# Mutating a minibinder against a mycobacterial MmpS family protein

The target was an MmpS family transport accessory protein from Mycobacterium.

Target sequence: MADRPLLPPSSETIRYQVNGSPGVAAYLNYAIDYTQQYQTNVPLPWTKEFTVPPGQVYVLSAQSSGTGSITCTISIDGKVVSNMTSTGTPARAACSH

Starting minibinder: SKIIKELEKLAEKLDKAVKEDASDKELEKIVEEFKKVFEKYGYKVSVNLEVLEDEDGKKNYMLNAVAKDKDGNKLVFIWADGELIPFLIN

Computed backbone of the complex, before any changes:
Amino acid sequence: MADRPLLPPSSETIRYQVNGSPGVAAYLNYAIDYTQQYQTNVPLPWTKEFTVPPGQVYVLSAQSSGTGSITCTISIDGKVVSNMTSTGTPARAACSH
Amino acid sequence: SKIIKELEKLAEKLDKAVKEDASDKELEKIVEEFKKVFEKYGYKVSVNLEVLEDEDGKKNYMLNAVAKDKDGNKLVFIWADGELIPFLIN
């Protein structure tokens, strides 16, 4: 099989997802390695995708608006690698890989 | 591990400071202490402390630290209002 690639993948596709109730997150933070971004009053469901070199650190966290639930999900190339559901007042969930 | 124990001690210090309504300046000094611990152990790190204030004036704090050393070992440390959330150590 002379045409089979022997090199590791040069990139991977990361999908961050947050959902929950009430349908607005009071706070959402995501990071790829050392670059963190936060947002307030984020409508849910929320999704963001990146294509990046492998080996990065992935972080996603969120907090509900009052009493409710929050689910975070991190997927790499379509495969869920981190998932958390939390309830509370406020609910808080954090995912990392 | 020694770094985790040091970070947990700083998280206790942060929790106490928040409960005692410490100033933003005092909280920033604790954030710098977090950064120094990561750096002491060879990590490049981003440490953020965010605060959200509810309608009653109650402040909710979230600390997110994302670190990687020169060999690619990863460390994620997350704390929210007295709760440690799962770490990633690689």
């Amino acid at each position: 099989m002379a045409d089979r690639p022997l090199l590791p993948p040069s990139s991977e596709t990361i999908r961050y997802q947050v959902n929950g109730s009430p349908g607005v997150a009071a706070y959402l933070n995501y990071a790829i390695d050392y670059t963190q971004q936060y947002q307030t009053n984020v409508p849910l469901p929320w999704t963001k995708e990146f294509t990046v070199p492998p080996g990065q650190v992935y972080v996603l966290s969120a907090q509900s608006s009052g009493t409710g639930s929050i689910t975070c999900t991190i997927s790499i190339d379509g495969k869920v690698v981190s998932n958390m559901t939390s309830t509370g007042t406020p609910a808080r969930a954090a995912c990392s890989h | 591990s020694k770094i985790i124990k040091e970070l947990e001690k700083l998280a206790e210090k942060l929790d106490k400071a928040v409960k005692e309504d410490a100033s933003d300046k005092e909280l920033e000094k604790i954030v710098e202490e977090f950064k120094k611990v990561f750096e002491k152990y060879g990590y490049k790190v981003s440490v953020n402390l965010e605060v959200l204030e509810d309608e009653d004036g109650k402040k909710n704090y979230m600390l997110n630290a994302v670190a990687k050393d020169k060999d690619g070992n990863k460390l994620v440390f997350i704390w929210a209002d007295g709760e440690l959330i799962p770490f990633l150590i690689n």

All structures and binding outcomes here were predicted by computer, and none was measured.

Design 1. The starting binder received L52M/K74E/P86D. L52 had rested against target A26, K74 had touched target V57 and hydrogen-bonded to the Q56 backbone, and P86 had no lasting contact. The result was a better predicted binder and became the parent. M52 lay against target Y27 and Q63, D86 hydrogen-bonded to S96, and E74 kept V57 but lost the backbone bond. The flexible methionine or the new polar contact may have helped, as may removing proline from a strand, but their shares could not be separated.

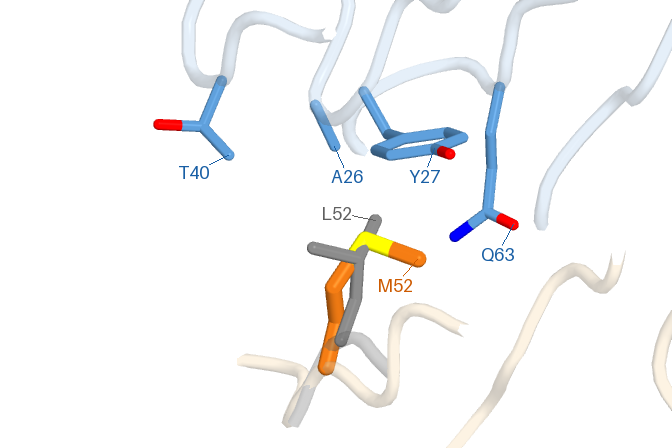
Binder mutation L52M with target A26, Y27, T40 and Q63; in the close-ups the old side chain is gray, the new one orange and the target's residues blue. Here and below, any dashes link polar atoms that lie close in one sampled model; the description keeps to bonds found in a majority of the models.

Design 2. A80G/D81Y/D86I changed two binder residues that lay against target R92, with D81 also forming a salt bridge to it, and a third that hydrogen-bonded to target S96. The design ranked far lower than the parent. It had no reliable docked structure from which to read contacts. Removing the charge partner of R92 was one plausible cause, alongside a more flexible glycine and the loss of a polar group near S96.

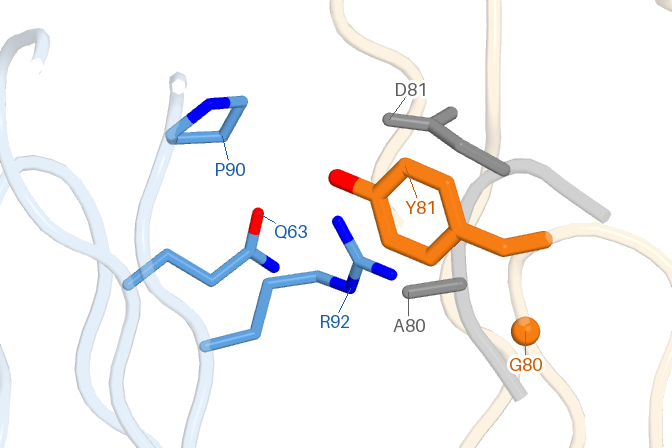
Binder mutations D81Y and A80G with target Q63, P90 and R92.

Design 3. A67G removed a methyl group from the binder's second strand, where the alanine only grazed target Y34. The predicted loss was large. G67 brushed target Y34 and V57, and binder K68 even gained a hydrogen bond to the target G55 backbone, so the contacts did not explain the result. Glycine is a poor strand former and may have loosened the binder's sheet.

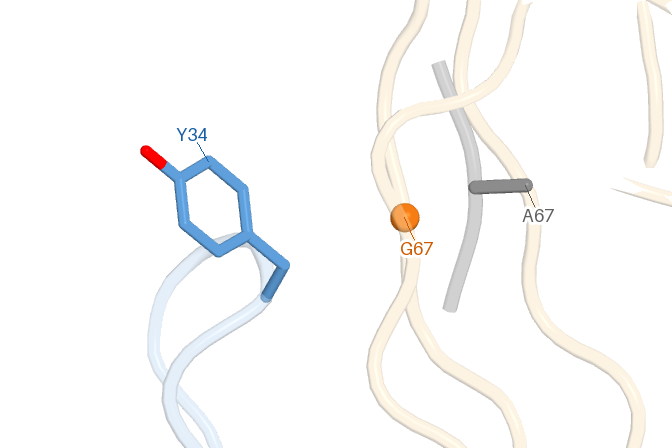
Binder mutation A67G with target Y34.

Design 4. Next came E50D/V66Y/D81V. In the parent, E50 lay along target Y27 and Y38, V66 sat against D33, V57 and V59, and D81 was paired with R92. The calculation strongly disfavored the combination and could not place the binder with confidence. Tyrosine may have been too large for the valine's site, aspartate had less reach than glutamate, and V81 could not form a salt bridge. None could be blamed individually.

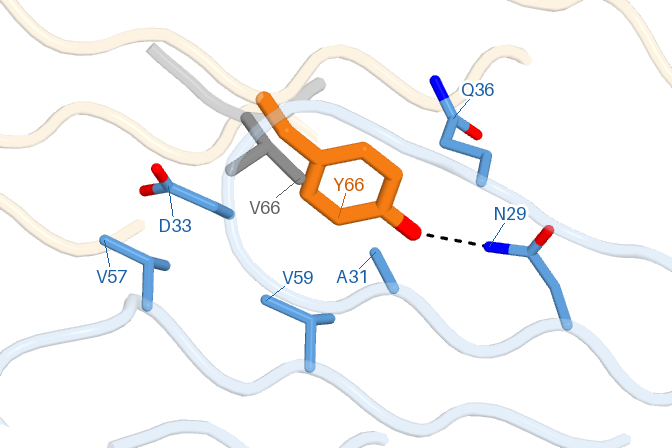
Binder mutation V66Y with target N29, A31, D33, Q36, V57 and V59.

Design 5. K68W replaced a binder lysine that formed a salt bridge with target D33 and also contacted Y34 and V57. The modelled interaction got weaker. W68 touched only Y34, and binder K44 and S46 lost their packing on that tyrosine, although binder E74 gained contacts with it. The indole apparently rearranged the contacts around this target loop while leaving D33 without its charge partner.

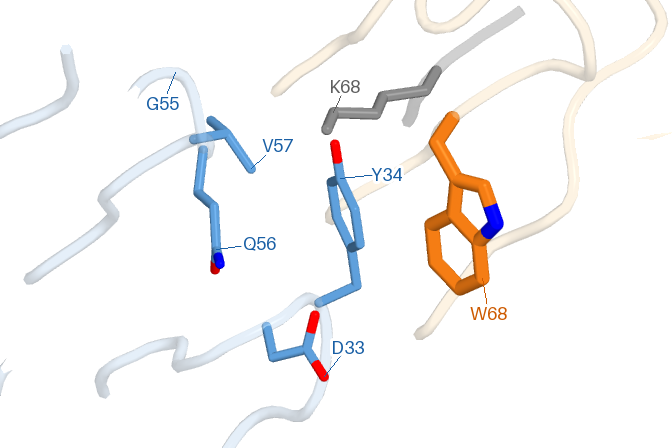
Binder mutation K68W with target D33, Y34, G55, Q56 and V57.

Design 6. A67L enlarged the binder alanine that lay at the fringe of target Y34. This was a much poorer predicted binder, with no dependable bound arrangement. Side chains alternate sides along a strand, and binder residues 66 and 68 faced the target, so residue 67 probably pointed into the binder's own body. A snug space there would account for both results: glycine would leave a gap and leucine would crowd it.

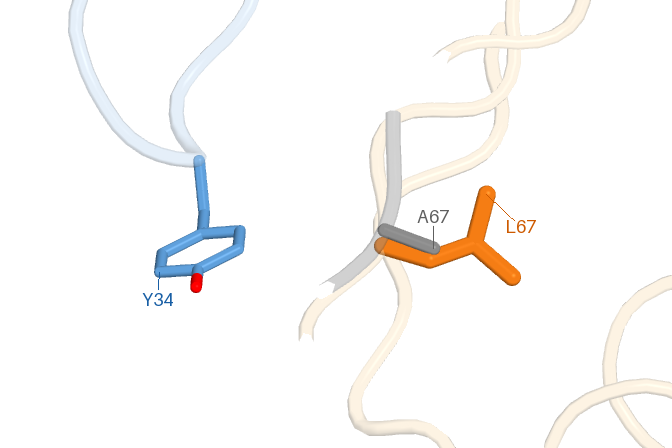
Binder mutation A67L with target Y34.

Design 7. N48H/N64M/A80V altered three binder strands. N48 had hydrogen-bonded to target Y27, and A80 had touched R92. N64 had touched N29 and hydrogen-bonded to Y27 and S61, with a backbone bond to Q36. The design fell far below the parent in rank. H48 moved onto target Q36, M64 spread over N29, A31, Q36 and V59, and V80 reached Y27 as well as R92. The side-chain hydrogen bonds of both asparagines were gone, as was the backbone bond from binder S46 to target Q36. Added bulk seemed a poor exchange for these polar contacts.

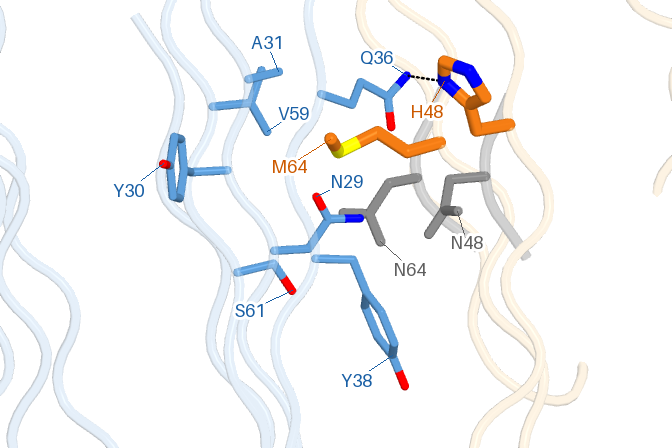
Binder mutations N64M and N48H with target N29, Y30, A31, Q36, Y38, V59 and S61.

Design 8. E74K restored the starting residue in place of a glutamate that touched only target V57. It brought a predicted gain, and this design became the parent. K74 kept V57 and recovered the hydrogen bond to the target Q56 backbone, while binder K68 again bonded to the G55 backbone. Lysine can donate a hydrogen bond to a backbone carbonyl and glutamate cannot, which probably explained the preference. Design 1 had therefore likely advanced despite K74E, through L52M, P86D or both.

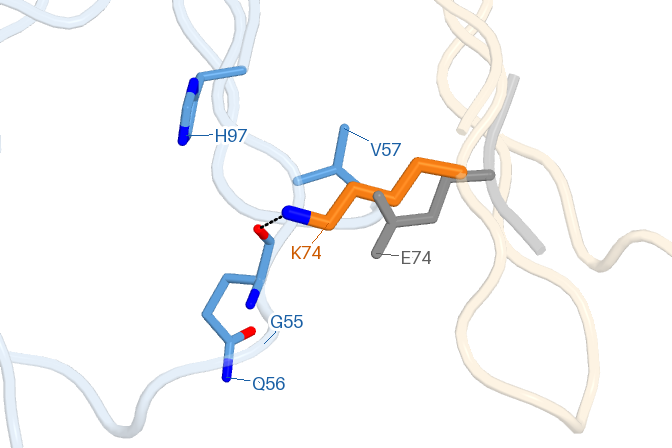
Binder mutation E74K with target G55, Q56, V57 and H97.

Design 9. N64Q added a methylene to the binder asparagine that hydrogen-bonded to target S61 and, through its backbone, to Q36. The calculation disfavored it. Q64 kept those bonds and added contacts with target N29 and Q36, but elsewhere binder M62, I78 and I85 lost touch with target R92, A94 and M84, respectively. The longer side chain may have nudged the surfaces apart, which would also fit methionine in design 7.

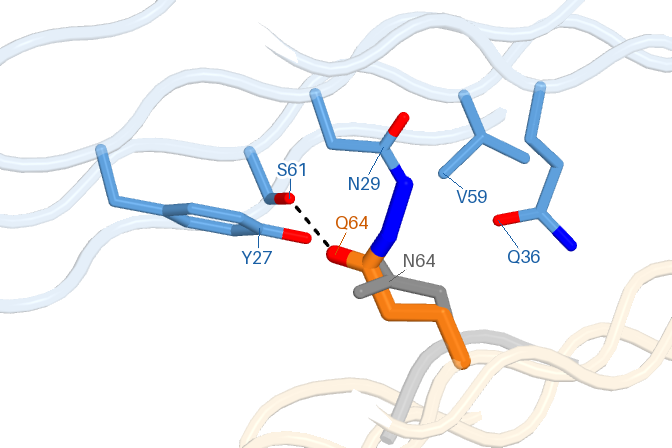
Binder mutation N64Q with target Y27, N29, Q36, V59 and S61.

Design 10. L88I swapped in an isomer near the binder's C-terminus, where leucine covered target S96 and H97. Predicted binding became much weaker. I88 retained S96 but no longer reached H97, and binder I85 lost target A93. Isoleucine branches closer to the backbone, so the site appeared to depend on leucine's shape as well as its hydrophobicity.

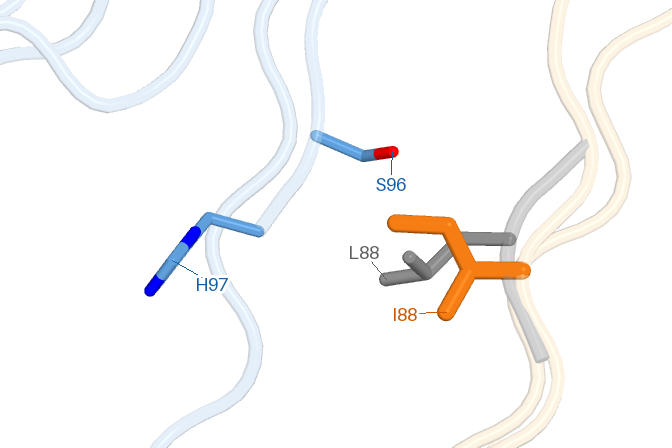
Binder mutation L88I with target S96 and H97.

Design 11. I85Y put an aromatic ring where the binder's isoleucine nestled against target M84, A93 and A94. The design ranked lower than its parent. Y85 held only A94, and binder I78 and D86 both lost contact with that alanine. A long, flat ring probably fitted this surface less closely than a compact aliphatic side chain.

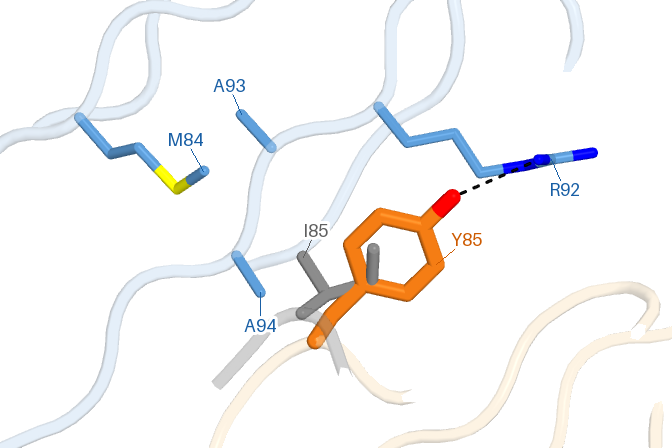
Binder mutation I85Y with target M84, R92, A93 and A94.

Design 12. V66P/K74E/V76E changed the binder residues around target V57 and V59. V66 had touched both valines and D33, K74 had contacted V57 and the Q56 backbone, and V76 had lain on V59 and S96. A large predicted loss followed. The binder shifted, and its S46 lost the hydrogen bonds to target Y34 and Q36. P66 still touched the valines, but E74 had no stable contact and E76 only skimmed S96. Proline may have distorted the strand, and a carboxylate was likely a poor neighbor for V59. Design 8 had already counted against E74.

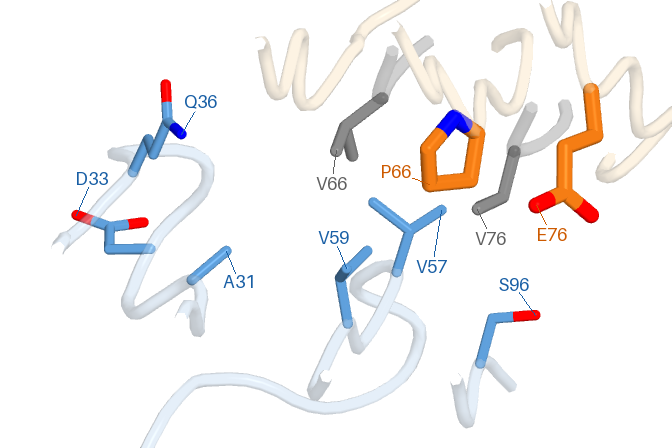
Binder mutations V66P and V76E with target A31, D33, Q36, V57, V59 and S96.

Design 13. The parent received V47I/I78V/D86K. V47 had made only glancing contact with target Q36, I78 had rested on A94, and D86 had touched A94 and hydrogen-bonded to S96. The modelled interaction got stronger, making this the new parent. I47 and V78 kept the contacts of the residues they replaced, while K86 gave up the S96 bond and lay along target A94 and C95. Elsewhere, binder N48 and N60 gained hydrogen bonds to target Y27 and Q63, and binder N64 touched N29. The sheet may have settled more closely, though no single mutation could be credited.

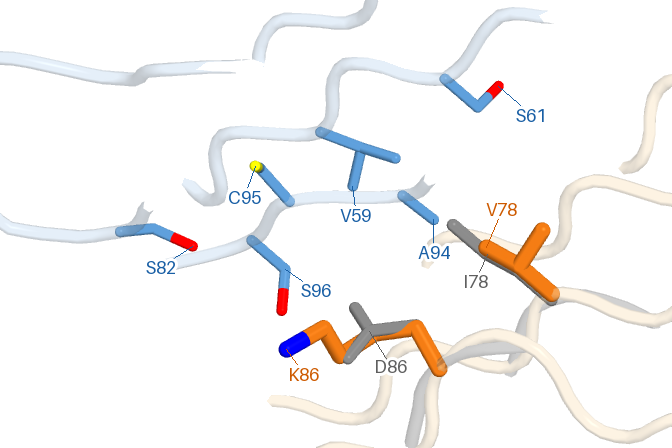
Binder mutations D86K and I78V with target V59, S61, S82, A94, C95 and S96.

Design 14. S46F replaced a binder serine that touched target Y34 and hydrogen-bonded to its backbone, as well as bonding to Q36 through both side chain and backbone. The calculation disfavored this heavily. F46 lay against Y34 and Q36 and kept the backbone bond to Q36, but the other hydrogen bonds disappeared, and binder M52 lost target Q63. The small hydroxyl side chain seemed to suit this close approach of the two chains in a way that a ring could not.

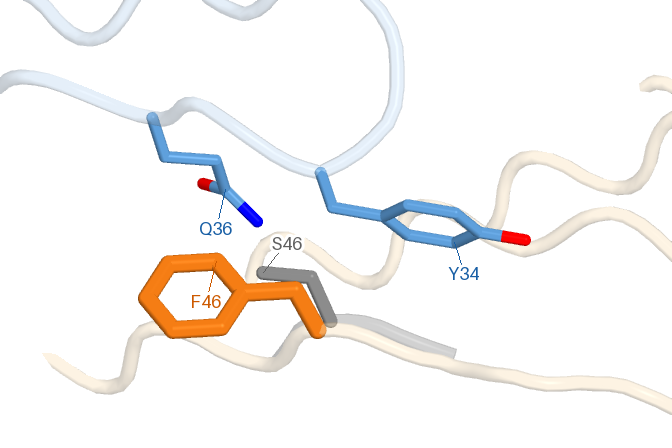
Binder mutation S46F with target Y34 and Q36.

Design 15. K44F/N48Q/V66S acted on a lysine resting on target Y34, an asparagine bonded to Y27, and the valine against D33, V57 and V59. It produced a far poorer predicted binder. F44 stayed on Y34, and Q48 traded Y27 for Q36. S66 hydrogen-bonded to the D33 backbone and kept V57 but left V59, while binder M52 and N60 both lost target Q63. Reduced nonpolar cover on V59 was a possible cause, although V66 was never mutated alone.

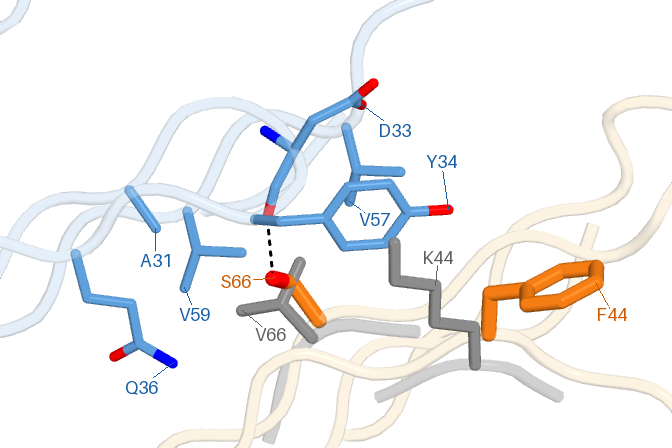
Binder mutations V66S and K44F with target A31, D33, Y34, Q36, V57 and V59.

Design 16. In S46M/E50S/K74Y, the outgoing serine had bonded to target Y34 and Q36, the glutamate had spanned Y27 and Y38, and the lysine had contacted V57 and the Q56 backbone. The ranking dropped sharply. M46 kept only packing on Y34 and the backbone bond to Q36, S50 no longer reached Y38, and Y74 kept V57 without bonding to Q56. The hydrogen bonds lost at binder positions 46 and 74 echoed designs 14 and 8, and may well have contributed.

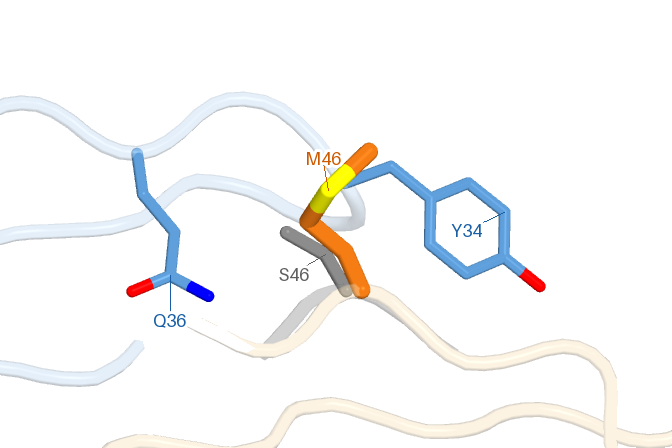
Binder mutation S46M with target Y34 and Q36.

Design 17. N48L exchanged the binder asparagine bonded to target Y27 for a nonpolar residue of similar size. Predicted binding was essentially unchanged, and the parent was kept. L48 lay against target Q36 and Y38, and this packing apparently made up for the missing hydrogen bond. That bond thus seemed dispensable, so its loss was unlikely to explain designs 7 and 15 by itself.

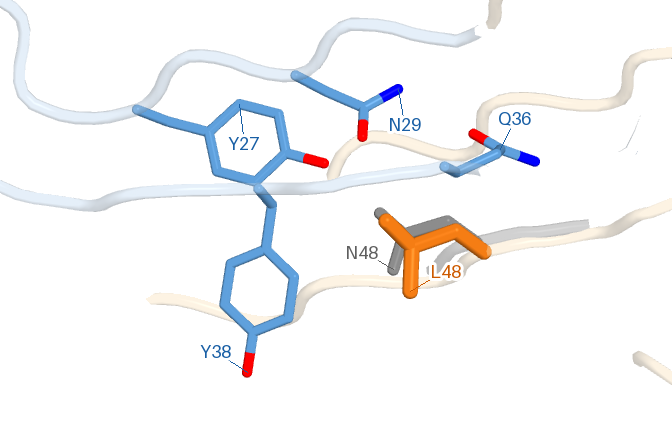
Binder mutation N48L with target Y27, N29, Q36 and Y38.

Design 18. V76H placed an imidazole where the binder's valine met target V59 and S96. The modelled interaction was far weaker. H76 touched the same residues, while binder V66 picked up target Q36 and binder M52 lost Q63. These changes explained little of so large a drop. A bigger, more polar group may have sat badly against V59, as also suspected for glutamate in design 12.

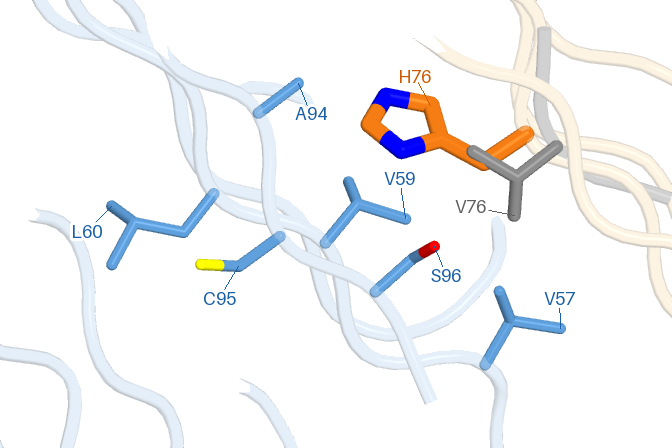
Binder mutation V76H with target V57, V59, L60, A94, C95 and S96.

Design 13 was the best overall. It differed from the start by V47I/L52M/I78V/P86K and was a far better predicted binder, with a confidently modelled interface.

Final sequence: SKIIKELEKLAEKLDKAVKEDASDKELEKIVEEFKKVFEKYGYKVSINLEVMEDEDGKKNYMLNAVAKDKDGNKLVFVWADGELIKFLIN

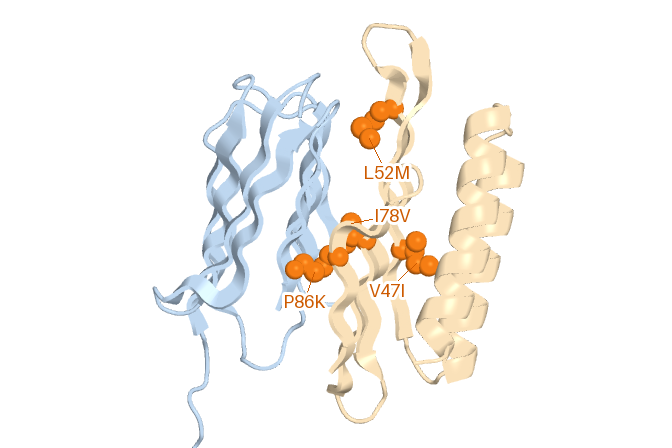
The final complex, with the target in pale blue, the binder in pale orange and the side chains that differ from the start as orange spheres.

Against this target, the predictions favored a four-stranded binder sheet with closely fitting side chains. Polar contacts called for a small serine at binder position 46, next to target Y34 and Q36, and a short asparagine at 64, facing S61. Lysines were preferred at binder 68 and 74, where they met target D33 and the G55 and Q56 backbone. Binder D81 paired with target R92, although it was only ever replaced alongside other mutations.

For nonpolar packing, the calculation favored valine at binder 76 against target V59, isoleucine at 85 on A93 and A94, and leucine at 88 reaching H97. Valine at 66, beside target V57 and V59, had support only from combined mutations, as did M52 against target Y27 and Q63 and the trio of I47, V78 and K86. Binder position 48 accepted either asparagine or leucine, whereas 67 preferred alanine despite hardly meeting the target.

The predictions argued against aromatic rings at binder 46, 68, 76 and 85, a negative charge at 74, a longer side chain at 64, beta branching at 88, and either shrinking or enlarging residue 67. Extra contacts at a mutated position were no guarantee of a predicted gain, particularly when hydrogen bonds or packing elsewhere were given up.